# Reading a minibinder interface on a plant TPR-like protein

The target is a tetratricopeptide repeat (TPR)-like superfamily protein from the Pentapetalae, a large group of flowering plants, and the sequence may be just one domain of it. The binding site spans several helices and the loops beside them.

The target sequence: MSCIITHRLEDSSQLSTNILSDALRSLDLLRSVLHPYNKKVAEVEDYLAQTFCSIGELQHARNHCQASIKILEKLYGHDHIVIGNELVKLASIQLSLGEPTFEESRNRINLIFSHHYGSHVDIIFPHLQFLKRGL

The starting minibinder, 69 residues long: MHNFFFLSEEELKEVVKELVKEAKKVAKGGSKKDKKEVKREIIIVLLWIASQGEGEKEAKKLEEALNLL

Here is the predicted structure of the unmutated complex.
């Protein structure tokens, strides 16, 4: 039983490494052939951010999440709801890392959501009211 | 130390159960530092659930627990 568990954990780690290697290679290829603000580049950056979160590599996750957001900002503007949604993910990563940049992300999320939903923000995002109060 | 990211549905339920239990405990007799740390952990999980678009039931439990702190 413990030997089977050990092999499963080892196999899972190797699979995650292969997935990351493929995604990083994909990103390099896309960057070589596409405009740097192409939506596909942002999608692979976001995939990398989530994959790094799944294996606990939070600094890498943050970096790729920020890279994705920077592309989306060029595509949609700084105040688009898409940016707000991605900032929620970034804020979770930043807070887990204990980074002071969490507060900037929290403020931006509040501004974007207030702008787009006004008094309806509670209906659309019922579980994010705590972001208004700060830590 | 818990890993709050990419939890299975069952793992999420267990993490939320423990955080709610800790919130209730520190609300009654915890130090300022203990309350702040539990609050931080709850917020991390709430943000992650929101970013994934699922887990609304567990998010509601955490929001209620957060209000105790």
């Amino acid at each position: 039983m413990s030997c089977i568990i050990t092999h499963r954990l080892e196999d899972s780690s190797q699979l995650s490494t292969n997935i990351l290697s493929d995604a990083l290679r994909s990103l390099d290829l896309l960057r070589s052939v596409l405009h740097p603000y192409n939506k596909k580049v942002a999608e692979v950056e976001d995939y990398l951010a989530q994959t790094f979160c799944s294996i606990g590599e939070l600094q890498h996750a943050r970096n790729h999440c920020q890279a994705s957001i920077k592309i989306l900002e060029k595509l949609y503007g700084h105040d688009h709801i898409v940016i707000g949604n991605e900032l929620v993910k970034l804020a979770s990563i930043q807070l887990s890392l204990g980074e002071p940049t969490f507060e900037e992300s929290r403020n931006r999320i509040n501004l974007i959501f207030s702008h787009h939903y006004g008094s309806h923000v509670d209906i659309i995002f019922p579980h994010l009211q705590f972001l208004k109060r700060g830590l | 130390m818990h890993n709050f990211f990419f939890l299975s549905e069952e793992e999420l339920k267990e993490v939320v159960k423990e955080l709610v239990k800790e919130a209730k405990k520190v609300a009654k007799g915890g130090s300022k530092k203990d309350k702040k740390e539990v609050k931080r952990e709850i917020i991390i999980v709430l943000l992650w659930i929101a970013s994934q678009g699922e887990g609304e039931k567990e998010a509601k439990k955490l929001e209620e627990a957060l209000n105790l702190l």

None of these binders has been made or tested, so all structures and binding effects are predictions. Each mutant is compared with the reference, the best design up to that point. Substitutions are always in the binder.

## 1. What does F5L+Q52P+E63K do?

F5, in the binder's opening loop, rests on target C53, L58, S92, I93 and S96. Q52 grazes target Q50, and E63 hydrogen-bonds to target H127.

Predicted binding is weaker. The binder shifts, and L5 keeps only target C53, while P52 meets target I124 and F125 and K63 bonds to the target's P126 backbone. Losing the ring or putting proline in a helix could each be responsible.

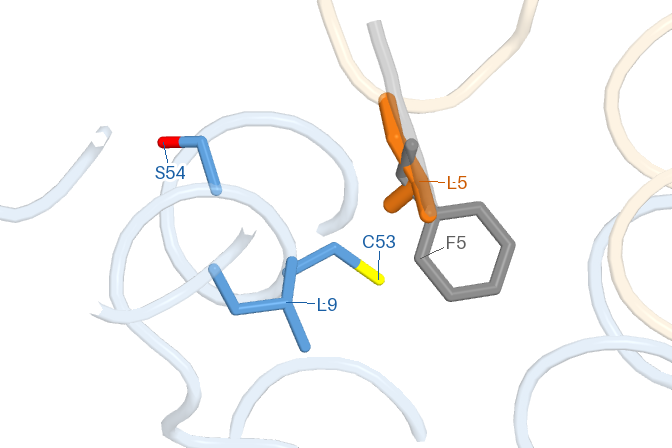
F5L near target L9, C53 and S54, with the old binder laid onto the new pose (old side chain gray, new one orange, target residues blue). These views use one predicted model apiece and draw its polar contacts as dashes; the discussion ignores those that don't recur across predictions.

## 2. How does K60E affect binding?

K60, on the binder's third helix, lies against target H127.

Predicted binding is about the same. E60 touches the same histidine, which suggests that the sign of the charge matters little here.

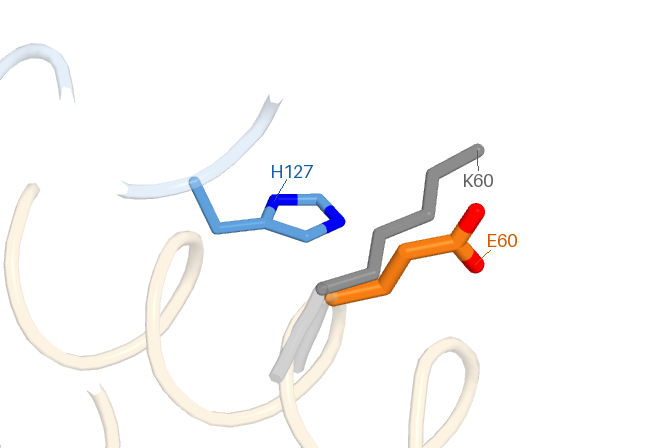
K60E beside target H127.

## 3. What happens with F6N?

F6, in the opening loop, leans on target S54 alone.

The predicted gain is large, and this mutant becomes the reference. N6 hydrogen-bonds to the backbone of target S54, and binder W48 adds contacts with target Q50 and S92. A bulky ring is probably a poor match for this small polar spot, and removing it may let the binder settle.

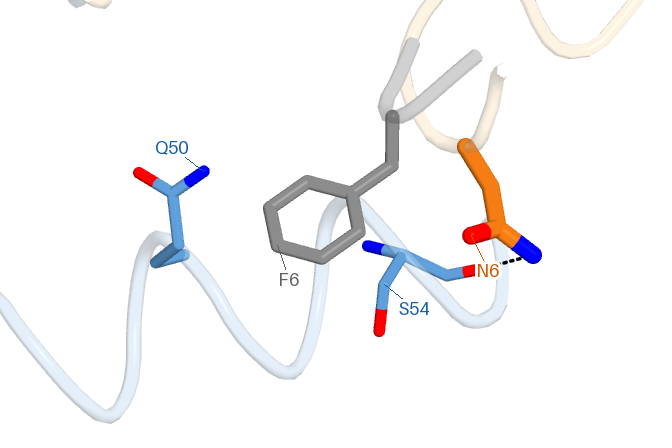
F6N with target Q50 and S54.

## 4. What comes of E56I?

E56, on the third helix, only brushes target H127.

The predicted effect is negative. I56 makes no lasting contact, binder A59 and K60 leave the histidine, and E63 loses its hydrogen bond to it. The cost seems indirect, arising from how the helix sits.

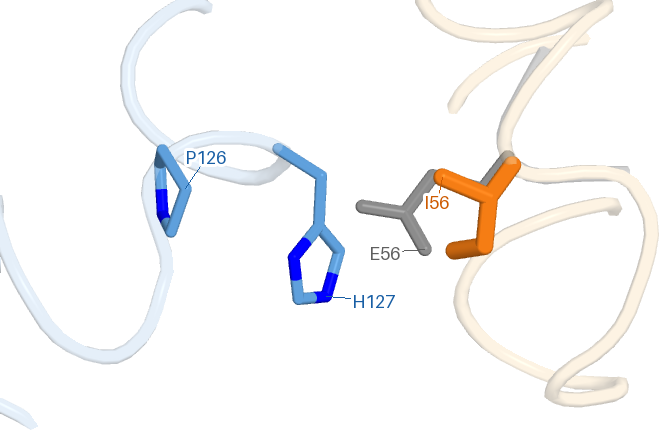
E56I near target P126 and H127.

## 5. How does Q52L fare?

In this reference, Q52 on the second helix hydrogen-bonds to target Q50.

The mutant is expected to be a much weaker binder. Leucine cannot make that bond and finds no stable contact, while binder W48 loses target Q50 and binder S51 loses target V88. The bond may help seat the helix in this particular design.

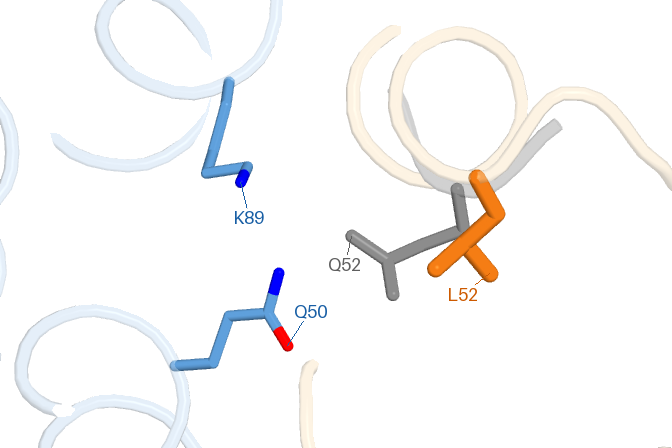
Q52L with target Q50 and K89.

## 6. What does L47M do?

L47, on the second helix, nestles among target V88, A91, S92, F102, F130 and L131.

The predicted loss is large. M47 keeps all those neighbors and adds target L95, but binder N6 and Q52 lose their hydrogen bonds and W48 loses target S92. Leucine's compact shape probably seats the helix better in this hydrophobic pocket.

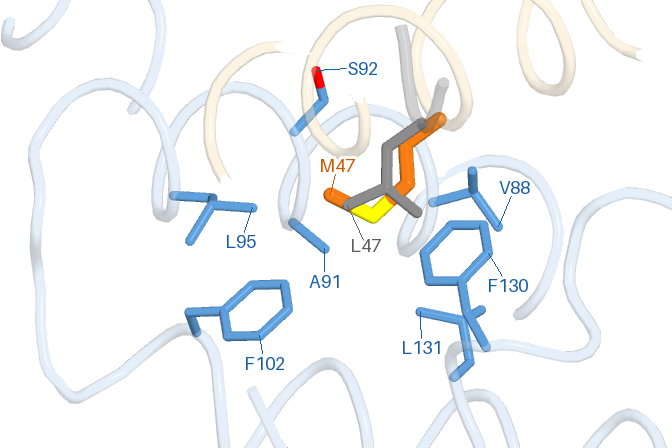
L47M among target V88, A91, S92, L95, F102, F130 and L131.

## 7. What follows from R40L+I43M+E56Q?

R40 lies along target L95 and hydrogen-bonds to the backbone of target L95 and S96. I43 touches target L95, F130 and L135, and E56 skims target H127.

Predicted binding holds steady. L40 retains the L95 contact without the hydrogen bonds, M43 touches only F130, and Q56 still skims H127. Arginine's bonds appear dispensable, though the substitutions could be offsetting one another.

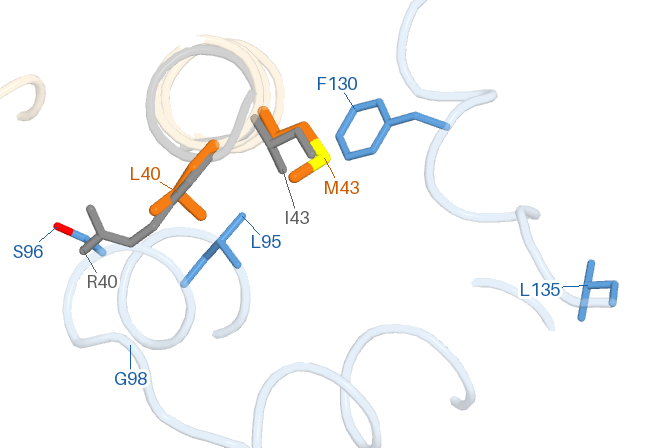
R40L and I43M with target L95, S96, G98, F130 and L135.

## 8. Where does I44L+E56Q+K60A lead?

I44 sits against target L95 and S96, and its backbone hydrogen-bonds to target S92. E56 is at the fringe of target H127, which K60 touches.

Predicted binding is much weaker. L44 keeps its packing but loses the bond, and Q56 and A60 have no persistent contacts. The binder moves, breaking its loop's hydrogen bonds to target S54. Leucine's different branching may contribute, but no substitution can be singled out.

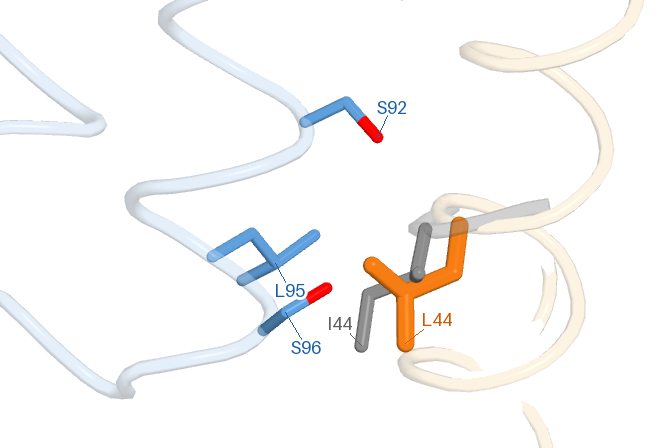
I44L with target S92, L95 and S96.

## 9. What is the effect of L46M?

L46, on the second helix, lies against target F130.

There is no clear predicted change. M46 covers the same ring, although binder K60 and E63 let go of target H127. Either hydrophobic side chain seems adequate here.

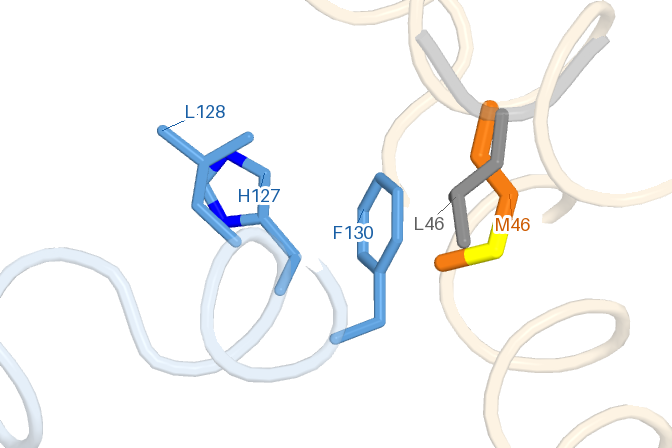
L46M near target H127, L128 and F130.

## 10. How does R40S turn out?

R40 reaches the backbone of target L95 and S96 and also touches the leucine.

The predicted effect is strongly negative. The mutant has no reliable modelled placement, so its contacts cannot be read. Since leucine was tolerated in mutant 7, serine may simply offer too little nonpolar surface.

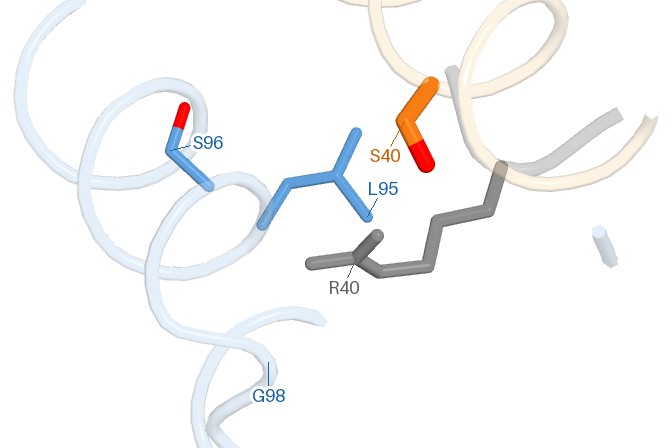
R40S with target L95, S96 and G98.

## 11. What does I43V change?

I43 meets a hydrophobic patch made of target L95, F130 and L135.

Predicted binding is essentially unchanged. Valine is one carbon smaller yet reaches the same residues, so the extra bulk appears unnecessary.

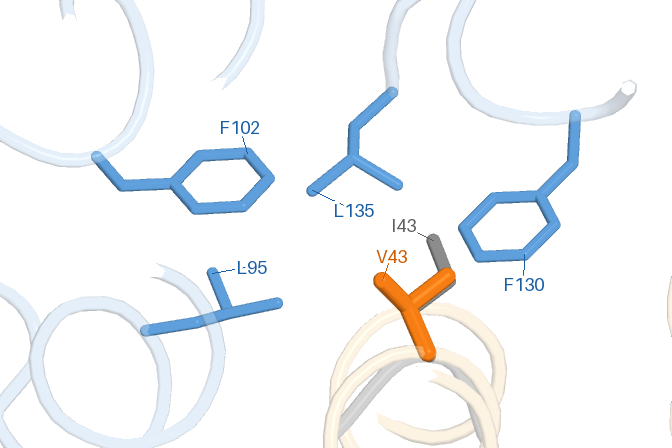
I43V near target L95, F102, F130 and L135.

## 12. What happens with N3L+S51L+K60D?

N3 hydrogen-bonds to the backbone of target C53 and S54. S51 touches target V88 and K89, and K60 touches target H127.

The result is a large predicted loss. L51 keeps its neighbors, but L3 only grazes target Q50 and D60 hardly reaches H127. The binder shifts, and its F5 leaves target L58 and S96. Losing asparagine's bonds plausibly loosens the loop, though the other substitutions may share the blame.

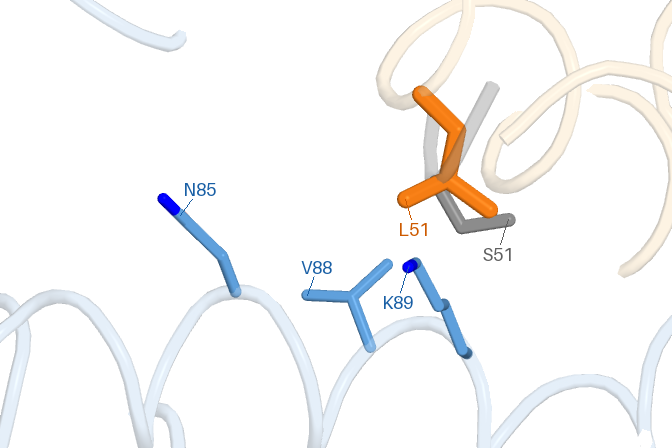
S51L with target N85, V88 and K89.

## 13. How does L47W+A59N+K60V fare?

L47 fills the pocket between target V88, A91, S92, F102, F130 and L131, while A59 and K60 rest on target H127.

This mutant is expected to be a far weaker binder, and no trustworthy bound arrangement emerges. Tryptophan is probably too large for the pocket, although its effect is not isolated.

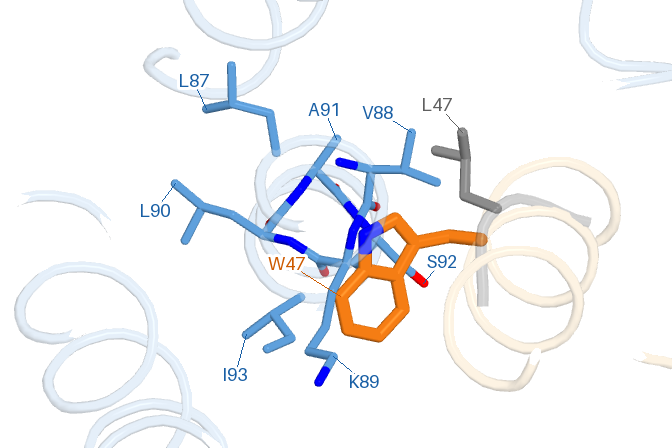
L47W laid onto the earlier design's pose, with target L87, V88, K89, L90, A91, S92 and I93.

## 14. What does I44A do?

I44 covers target L95 and S96, with a backbone hydrogen bond to target S92.

Predicted binding is weaker. A44 keeps the bond and L95 but no longer reaches S96, and binder F5 trades target S92 for I93. Alanine likely leaves the surface underfilled, which a new bond from binder E56 to target H127 does not offset.

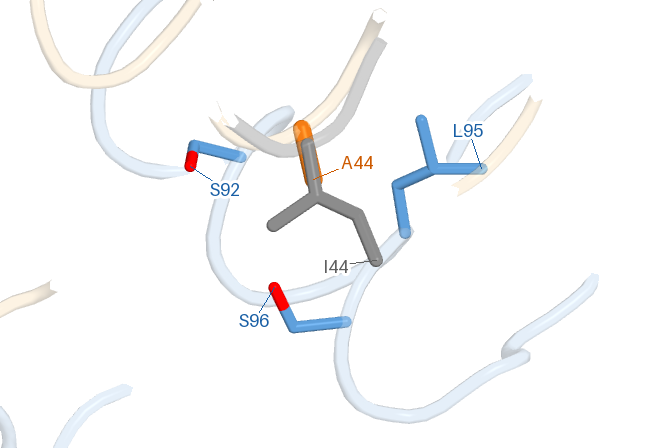
I44A with target S92, L95 and S96.

## 15. What comes of N6G+I43A+A50V?

N6 bonds to the backbone of target S54, I43 touches target L95, F130 and L135, and binder A50 touches target L128.

The predicted effect is positive, and all three substitutions enter the reference. G6 only brushes target C53 and S54, and A43 gives up L95, but V50 adds target F125 and binder E56 now bonds to target H127. Valine's extra hydrophobic reach is a plausible cause, though untested alone. The N6 hydrogen bond appears not to be essential.

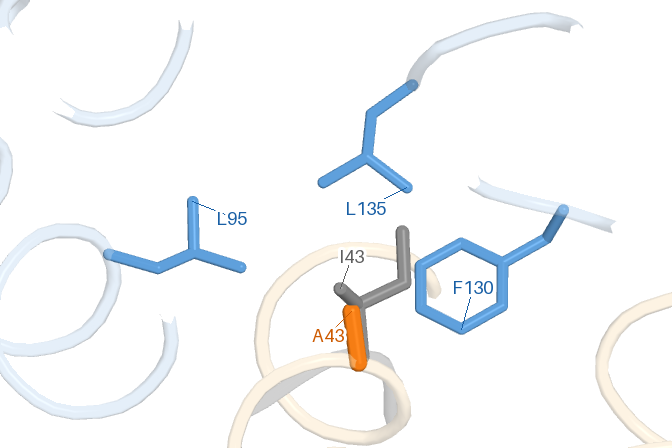
I43A with target L95, F130 and L135.

## 16. How does E56P affect binding?

In the current reference, E56 lies against target H127 and hydrogen-bonds to it.

This is a predicted gain, and the mutant becomes the reference. P56 hardly touches the histidine, while binder W48 picks up target I93. The local contacts do not explain the gain. Proline may steady the start of the third helix, which isoleucine would not do.

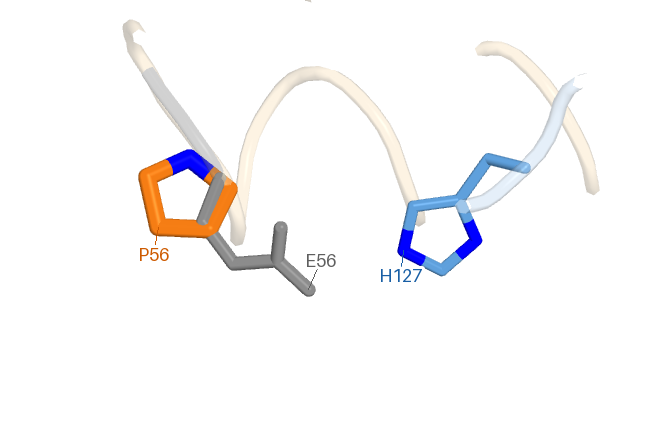
E56P beside target H127.

## 17. What does Q52L do in this reference?

Q52 now makes only glancing contact with target Q50 and K89.

The predicted effect is neutral, and L52 is just as peripheral. Unlike in mutant 5, there is no hydrogen bond to lose, which may be why the same substitution behaves differently.

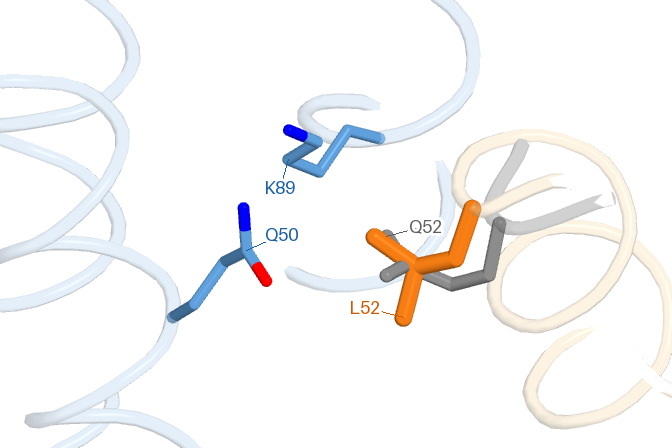
Q52L near target Q50 and K89.

## 18. What follows from V50L+E63Q+L66F?

Binder V50 touches target F125 and L128, E63 bonds to target H127, and L66 rests on target F130.

Predicted binding is weaker. Q63 bonds to target H127 and the P126 backbone, and F66 adds target L135, but L50 swaps F125 for H127 and binder W48 loses target I93. Leucine may overfill position 50, though the three effects cannot be separated.

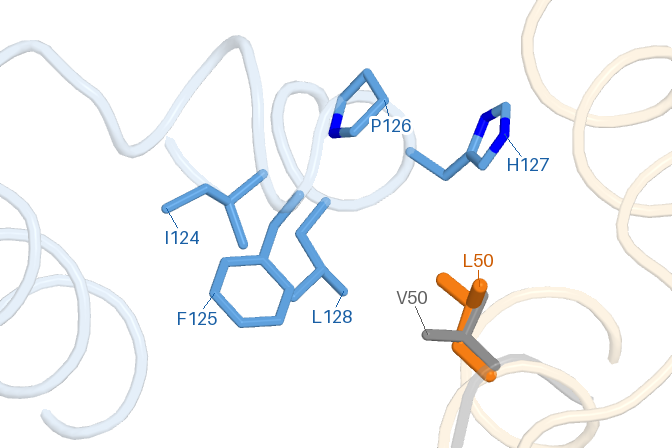
V50L with target I124, F125, P126, H127 and L128.

## What this target wants

The best design overall is mutant 16, which differs from the start by F6G+I43A+A50V+E56P. Its modelled interface is confident, and it is expected to be a much stronger binder than the starting design.

The final sequence: MHNFFGLSEEELKEVVKELVKEAKKVAKGGSKKDKKEVKREIAIVLLWIVSQGEGPKEAKKLEEALNLL

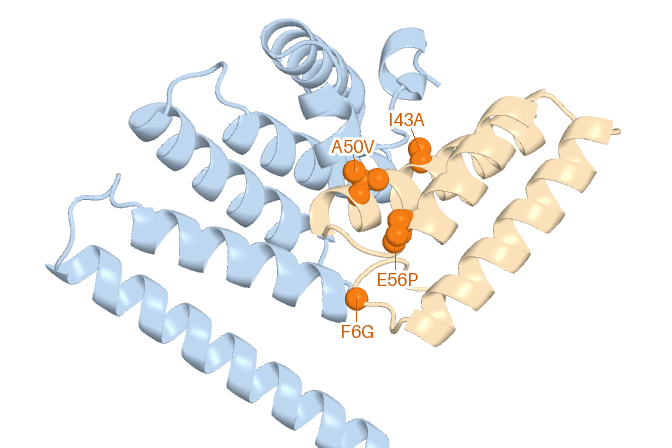
The final complex, with the target pale blue, the binder pale orange and side chains that differ from the start as orange spheres.

The predictions favor a hydrophobic core on the binder's second helix: leucine at 47 in the pocket by target V88 and F130, isoleucine at 44 over target L95 and S96, and W48 spanning target C53 to I93. Position 40 seems to need a sizable side chain, while 43 can be small and 46 accepts leucine or methionine. The best design has valine at 50, against target F125 and L128.

In the opening loop, the predictions favor keeping N3 for backbone hydrogen bonds and F5 for packing, although neither was changed alone, with a small residue at 6. On the third helix they favor proline at 56, with A59, K60 and E63 gathered around target H127.

They disfavor methionine and probably tryptophan at 47, serine at 40, alanine at 44, isoleucine at 56, phenylalanine at 6, and replacing Q52 where it bonds to target Q50.